The target was a proteinase inhibitor I42 chagasin domain-containing protein.

Target sequence: MSILSLLTLAQPALAQTVLDSDFTISVPRAPGQDDVVESTTLVPLLAGTCYDWHLRLGKVKGAVEVTEIYTLPAAPASWGLGEGSLTVISDDQRTATTPLTLTPEDGWIWSGWCVADGDPEGDYRIDFKSGDRLLKTFEFELRNM

Starting minibinder: PRPIAFYIENEEDLAEQRRRIRGFLRRRLKRALERGIDVERLVEKLKEQIDADGYSEEIIEELKEAAQEEFEHFVRRFLQ

Predicted starting complex, target first:
Amino acid sequence: MSILSLLTLAQPALAQTVLDSDFTISVPRAPGQDDVVESTTLVPLLAGTCYDWHLRLGKVKGAVEVTEIYTLPAAPASWGLGEGSLTVISDDQRTATTPLTLTPEDGWIWSGWCVADGDPEGDYRIDFKSGDRLLKTFEFELRNM
Amino acid sequence: PRPIAFYIENEEDLAEQRRRIRGFLRRRLKRALERGIDVERLVEKLKEQIDADGYSEEIIEELKEAAQEEFEHFVRRFLQ
């Protein structure tokens, strides 16, 4: 009987679970035309193309803190970080690490990036961690089309 | 790469940011509708993020206007 009380204290802490995910892009068109929007991991290497990761999390209460770890196949010509950015760029310029505080809507959180001139072709990845725990990896390709 | 929240130095940057705001919503609004998420609340969350990004009040109003324009475009195409 008393040993069972110790086992209940050993239960794993509640952690976010990934219930669903998506990866979407928008591709600019001629002036006056709507951007093309698509669920795909093939990203045109065209300035102005933007892409978003989407995660649906379970077991969340209020805002969540996650770390986005964004790794490029080579160093880009630049990182267009805004004033006050919390993003830390690695010494080799290939990895951007961003702490995120996001408030889910029906469990969904999302963020993203846009293609800039000088971004390399190749395979990209974005890893999401809660503490040390890997929640999700998104792999996508930037390709000159 | 450029994050969605970014640095604005000139008019060209502002025009680029407006376009990104509209693209952001375009990528998300149809998906949100399909998922049963409140699309109007999603637009309000974007506006809240714009408020938090540390821009001048004038730039904030420009970016919120872009978000509102895209929402109104969405409403005309999918809800009317």
């Amino acid at each position: 009987m008393s040993i069972l009380s110790l086992l209940t204290l050993a239960q794993p802490a509640l952690a976010q679970t990934v219930l669903d995910s998506d990866f979407t892009i928008s591709v600019p068109r001629a002036p006056g035309q709507d951007d093309v929007v698509e669920s795909t991991t093939l990203v045109p290497l065209l300035a102005g193309t933007c892409y978003d990761w989407h995660l649906r999390l379970g077991k969340v209460k209020g805002a969540v803190e996650v770390t986005e770890i964004y790794t490029l196949p080579a160093a880009p010509a630049s990182w267009g970080l805004g004033e006050g950015s919390l993003t830390v760029i690695s010494d080799d310029q290939r990895t951007a690490t961003t702490p995120l505080t996001l408030t889910p809507e029906d469990g969904w959180i999302w963020s993203g990036w846009c293609v800039a001139d000088g971004d390399p072709e190749g395979d990209y990845r974005i890893d999401f961690k809660s503490g040390d725990r890997l929640l999700k990896t998104f792999e996508f390709e930037l390709r000159n089309m | 790469p450029r994050p969605i929240a970014f640095y604005i130095e000139n008019e060209e940057d502002l025009a680029e940011q407006r376009r990104r705001i509209r693209g952001f919503l375009r990528r998300r609004l149809k998906r949100a509708l399909e998922r049963g998420i409140d699309v109007e609340r999603l637009v309000e969350k974007l506006k809240e993020q714009i408020d938090a990004d540390g821009y001048s009040e004038e730039i904030i109003e420009e970016l919120k206007e872009a978000a509102q324009e895209e929402f109104e475009h969405f409403v005309r195409r999918f809800l009317q």

All structures and binding effects described here were computed, and none was measured in the lab.

The first candidate, with the binder swaps p.Ile37Asp/p.Arg41His, was expected to be a weaker binder than the start. Ile37, in a loop, had rested against the target's Trp108, while Arg41 on the second helix had formed a salt bridge with target Glu105. No reliable pose emerged, but trading a hydrophobic contact for a charge while weakening an ion pair could plausibly account for the drop. The start remained the parent, the design on which further swaps were made.

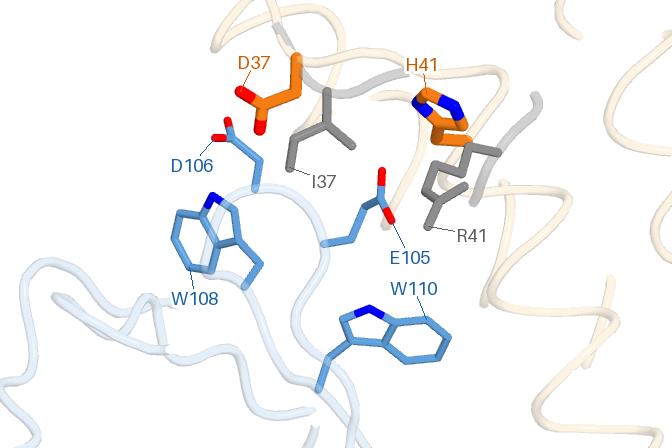
The p.Ile37Asp/p.Arg41His swaps, with old side chains in gray, new ones in orange, and target Glu105, Trp108 and Trp110 in blue. In every panel, a dashed line is a polar contact in that particular model; the discussion ignores those that don't recur across predictions.

The pair p.Ala5Gln/p.Arg27Ile was predicted to be harmless, and with no gain it was not kept. On the first helix, Ile27 still touched target Thr24 and Val37 but gave up arginine's hydrogen bond to Ser26 and salt bridge to Asp52, suggesting that those links were dispensable. Loop position 5 had no lasting contact before or after.

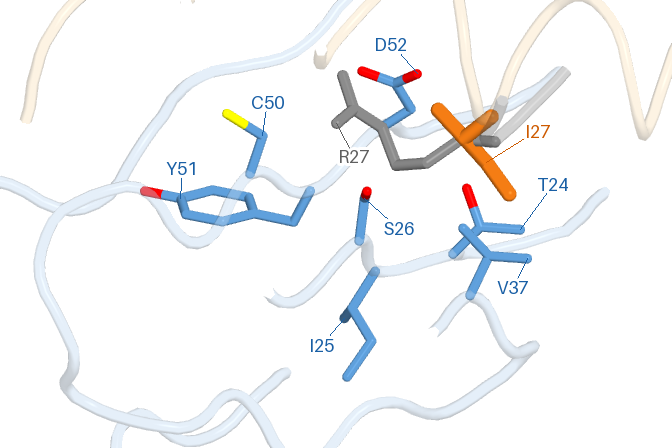
Binder p.Arg27Ile beside target Thr24, Ser26, Val37 and Asp52.

With p.Pro1Asp/p.Arg27Lys, a much weaker binder was expected. The binder's N-terminal proline had nestled among target Tyr70, Leu72, Pro76, Trp79 and Trp113, next to Asp119. An acid seemed a poor match for that largely hydrophobic pocket and its negative neighbor, although there was no dependable pose to check, and Lys27 may have contributed.

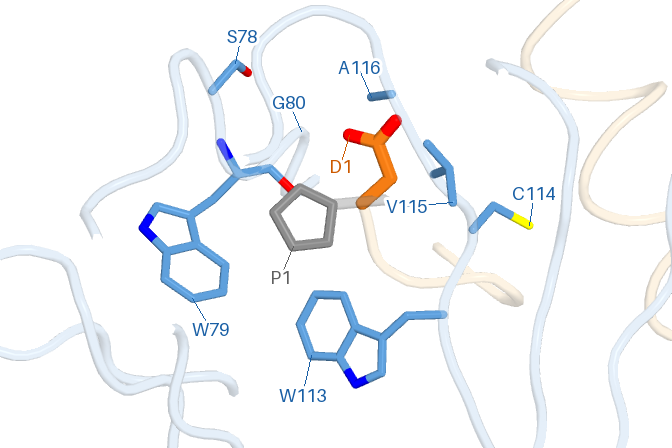
Binder p.Pro1Asp near target Trp79, Gly80 and Trp113.

Predicted binding hardly moved with p.Arg2Trp/p.Arg27Thr, so the parent stayed. Trp2 kept the backbone hydrogen bond to target Cys114, added a hydrogen bond to Ser78 and lay against Gly80 and Ala116. The short Thr27 reached only target Thr24. Gains in the loop may have balanced losses on the helix, or neither mattered much.

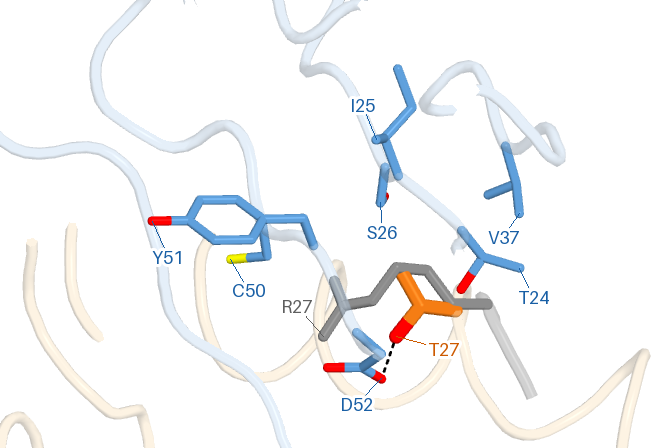
Target Thr24, Ser26 and Asp52 around the p.Arg27Thr swap.

The candidate p.Arg19Tyr/p.Arg35Phe, both on the first helix, was predicted to be neutral and was set aside. Position 19 moved its hydrogen bond from the backbone of target Gly48 to target Asp35. Phe35 preserved the binder's contact with target Trp108 but lost the polar links to Asp22 and His54, at no apparent net cost.

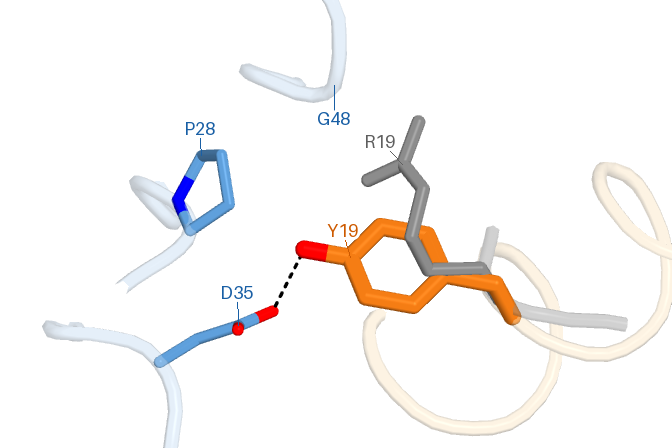
Binder p.Arg19Tyr with target Pro28, Asp35 and Gly48.

Next came p.Arg26His/p.Lys45Ile, predicted to be harmless but no improvement. His26 stayed against target Asp34 without arginine's salt bridge, and Ile45 replaced a hydrogen bond to the backbone of target Thr103 with simple packing. Neither polar link appeared essential.

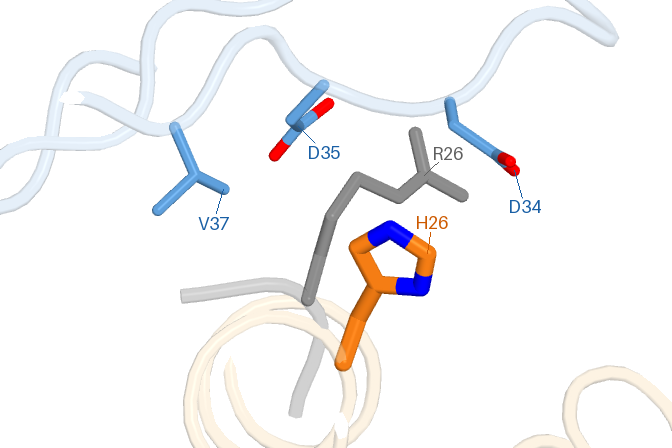
The p.Arg26His swap next to target Asp34, Asp35 and Val37.

Combining p.Gly23Asp/p.Arg35Ile was predicted to be harmful. Gly23 on the first helix had only grazed target Ser26 and Asp35, so an aspartate there could have brought crowding and charge repulsion. Isoleucine at binder position 35 also could not sustain the salt bridge to target Asp22. Both explanations were tentative, since the complex could not be modelled with confidence.

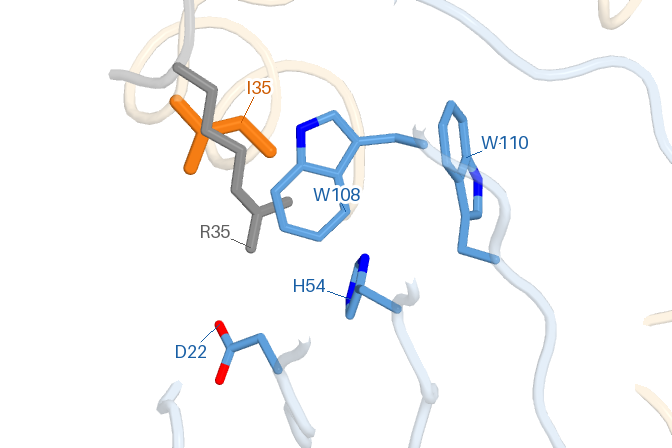
Binder p.Arg35Ile facing target Asp22, His54 and Trp108.

The swaps p.Arg28Glu/p.Lys45Asn were expected to weaken binding. Arg28 on the first helix had lain against target His54 and Trp110 and paired with Asp52, while Lys45 had bonded to the backbone of target Thr103. The new pose was uncertain, but placing one acid opposite another at Asp52 was a likely liability.

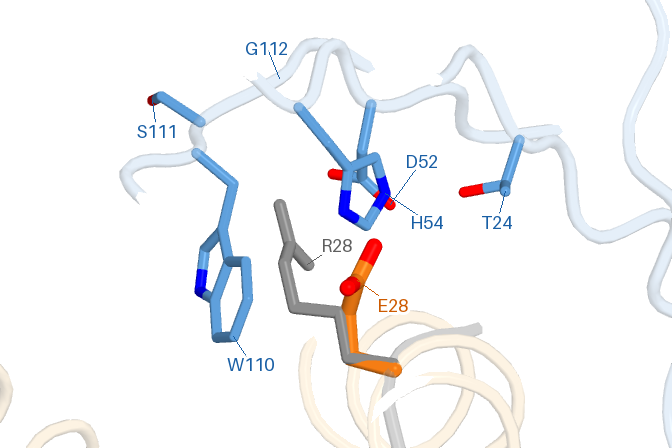
The p.Arg28Glu swap, overlaid on the parent's pose, with target Asp52, His54 and Trp110.

For p.Pro1Val/p.Ala5Leu, the prediction was essentially no change, and the parent was retained. Val1 touched less of the pocket than proline had, but held on to target Trp79 and Trp113 and used its backbone to add hydrogen bonds to Ser78 and Asp119. A small hydrophobic residue seemed acceptable in this setting. Leu5 found no consistent partner.

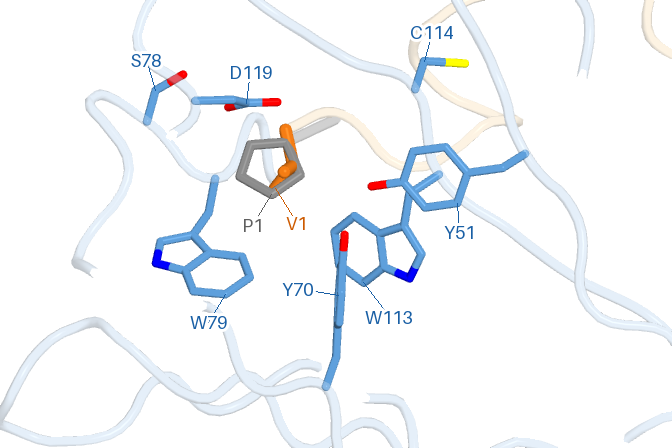
Binder p.Pro1Val among target Tyr70, Ser78, Trp79, Trp113 and Asp119.

The candidate p.Arg20Gly/p.Arg35Lys was expected to be a weaker binder. Glycine removed a side chain that had leaned on target Cys114 and may have loosened the first helix. Lysine kept the charge at position 35, though perhaps not arginine's reach to target Asp22 and His54. Without a trustworthy pose, the cause stayed open.

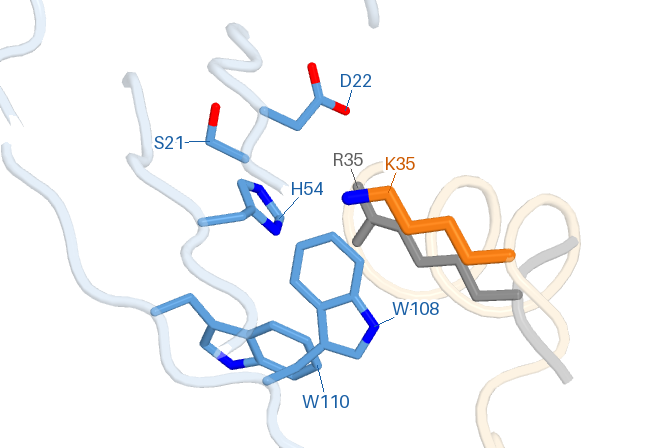
The p.Arg35Lys swap, placed in the parent's pose, near target Asp22, His54 and Trp108.

The pair p.Arg31Phe/p.Glu48Arg was predicted to be helpful, and this candidate became the parent. On the first helix, Arg31 had made a salt bridge to target Asp22 and a hydrogen bond to Ser39. Phe31 instead settled against target Asp22, His54 and Trp108, where the two aromatic side chains offered a plausible fit for its ring. Position 48 on the second helix had no persistent contact in either form, though an indirect contribution could not be excluded.

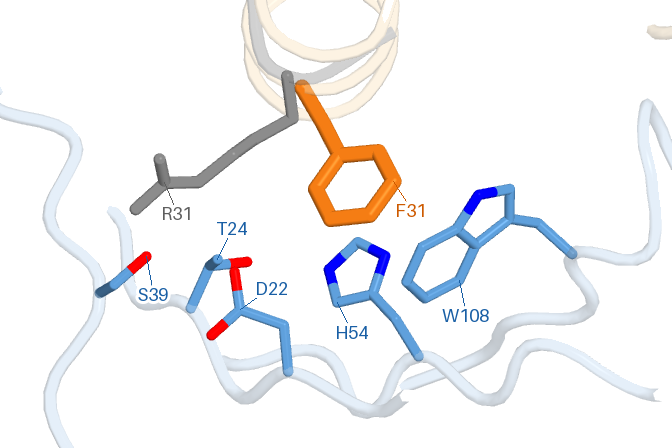
Binder p.Arg31Phe with target Asp22, Ser39, His54 and Trp108.

With p.Ala5Leu/p.Leu42Val, the design was expected to be a much stronger binder, and both swaps were carried forward. Leu5 just brushed target Gly82, and the smaller Val42 on the second helix kept its contact with target Trp110 while letting go of Glu105. These local changes did little to explain so large a gain. The binder may have seated itself differently, since its Tyr7 gained a backbone hydrogen bond to target Gly80 and its Phe24 reached target Ser111.

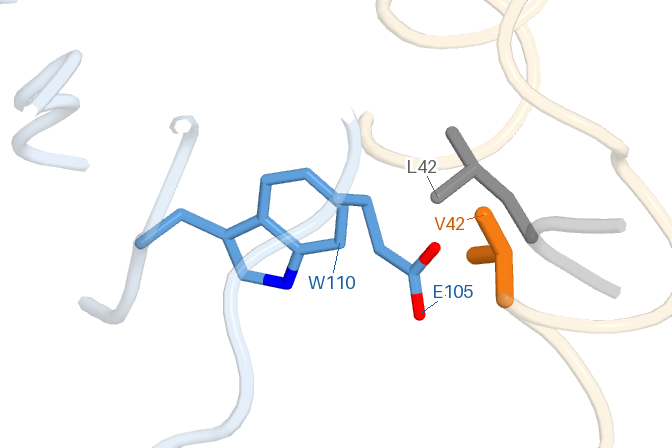
The p.Leu42Val swap beside target Glu105 and Trp110.

On that new parent, p.Arg28Gln/p.Phe31Gly was predicted to be very harmful. Gln28 lost the salt bridge to target Asp52, yet still hydrogen-bonded to Asp52 and His54 and touched Trp110. Gly31 offered nothing to replace the ring that had covered target His54, Trp108 and Trp110. Losing that packing, along with glycine's poor helix propensity, looked like the larger problem.

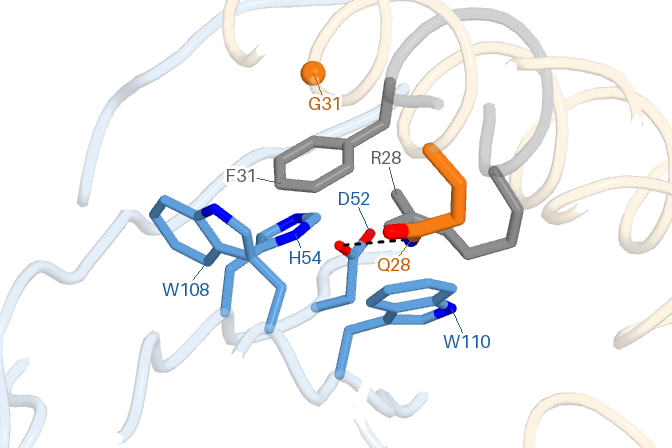
Binder p.Arg28Gln/p.Phe31Gly opposite target Asp52, His54, Trp108 and Trp110.

The swaps p.Pro3Val/p.Val42Ile were expected to give a far weaker binder. Their own contacts changed little: Val3 still met target Leu81 and Trp113, and Ile42 still met Trp110. Elsewhere, binder Ile4 left target Gly112, and the Tyr7 backbone bond and the Phe24 contact with target Ser111 disappeared. A more flexible loop or extra bulk at position 42 could have disturbed the fit.

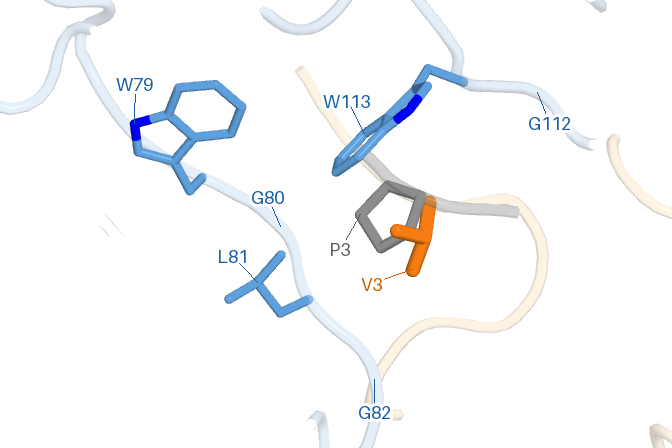
Target Gly80, Leu81 and Trp113 around the p.Pro3Val swap.

For p.Pro1Val/p.Tyr7Pro, the predicted harm was large. Val1 lost proline's contacts with target Tyr70, Leu72 and Pro76, although the same swap had been tolerated in an earlier background. Pro7 touched target Leu81 and Gly82 but lacked the backbone hydrogen bond to Gly80. Proline has no amide hydrogen and restricts the backbone, which made position 7 a reasonable suspect.

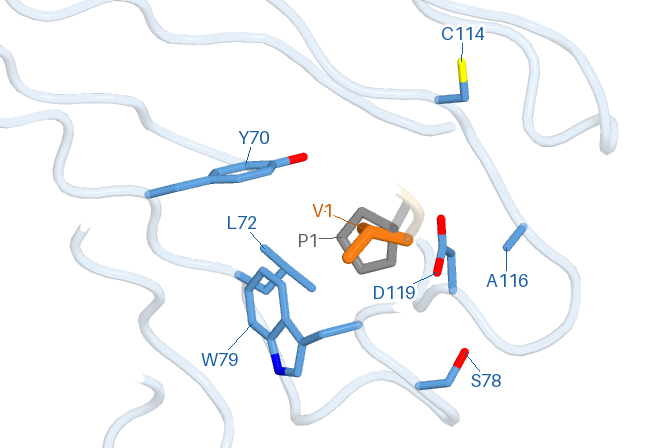
Binder p.Pro1Val near target Tyr70, Leu72, Trp79 and Asp119.

The candidate p.Arg20Tyr/p.Arg28Gln was expected to be a stronger binder and took over as the parent. Tyr20 spanned target Cys50 and Cys114, where arginine had touched only Cys114, consistent with the way aromatic rings pack against sulfur. Gln28 again exchanged the salt bridge to target Asp52 for a hydrogen bond and kept its links to His54 and Trp110. Its presence here pointed to Gly31 as the likelier cause of the earlier loss.

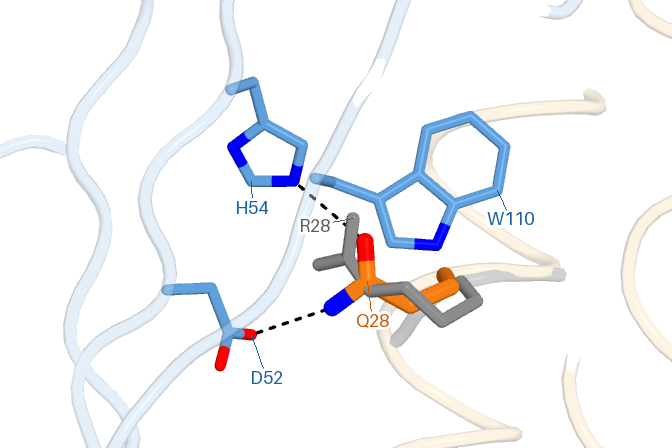
The p.Arg28Gln swap with target Asp52, His54 and Trp110.

Introducing p.Pro3Leu/p.Gln28Met was predicted to be harmful. Met28 lay against target Asp52 and Trp110 but could not reproduce glutamine's hydrogen bonds to Asp52 and His54. Leu3 kept contact with target Leu81 and Trp113, while the backbone bond from binder Tyr7 shifted from target Gly80 to Leu81. Either the missing polar links or the rearranged loop might have been responsible.

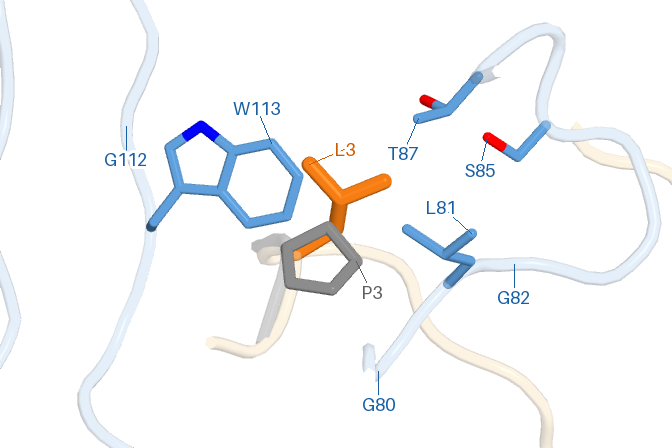
Binder p.Pro3Leu alongside target Gly80, Leu81 and Trp113.

With p.Ile4Phe/p.Val42Leu, a much weaker binder was expected. Ile4 had sat snugly on target Gly112, whereas Phe4 only skimmed Gly112 and Trp113, and binder Pro1 lost its contact with that tryptophan. Leu42 still reached target Trp110, but binder Lys45 no longer did. The result fitted a preference for valine at position 42, although that position was never changed alone.

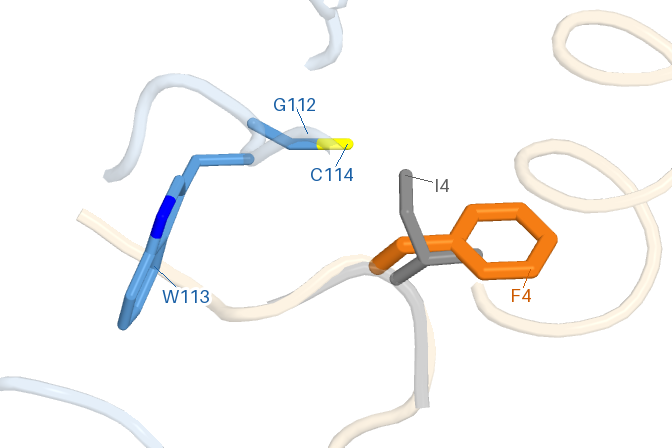
The p.Ile4Phe swap near target Gly112, Trp113 and Cys114.

The best design overall carried p.Ala5Leu/p.Arg20Tyr/p.Arg28Gln/p.Arg31Phe/p.Leu42Val/p.Glu48Arg and was expected to be a much stronger binder than the start.

Final sequence: PRPILFYIENEEDLAEQRRYIRGFLRRQLKFALERGIDVERVVEKLKRQIDADGYSEEIIEELKEAAQEEFEHFVRRFLQ

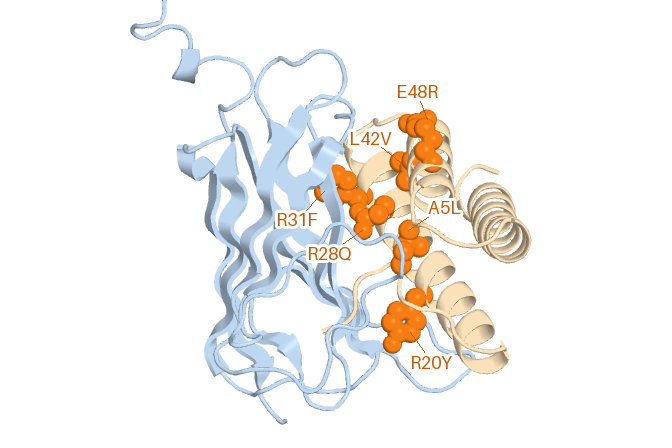
The whole final complex, with the target in pale blue, the binder in pale orange and side chains that differ from the start as orange spheres.

Because swaps came in pairs, preferences at single positions remained inferences. The predictions favored an N-terminal loop with Pro1 in the target's aromatic pocket, Pro3 against target Leu81 and Trp113, Ile4 on target Gly112, and backbone hydrogen bonds from binder positions 2 and 7. On the first helix, they favored an aromatic residue at 20 over target Cys50 and Cys114, a hydrogen-bonding side chain at 28 for target Asp52 and His54, and phenylalanine at 31 against target His54 and Trp108. Binder Arg35, Ile37 and a compact Val42 completed the cover over target Trp108 and Trp110, with binder Arg41 and Lys45 beside target Glu105.

Several salt bridges, including those from binder positions 26 and 27, appeared negotiable. The predictions disfavored candidates that put acids near the target's own acids or its tryptophans, glycine at helical positions 20 or 31, proline at 7, replacements for Pro3, or larger side chains at 4 and 42.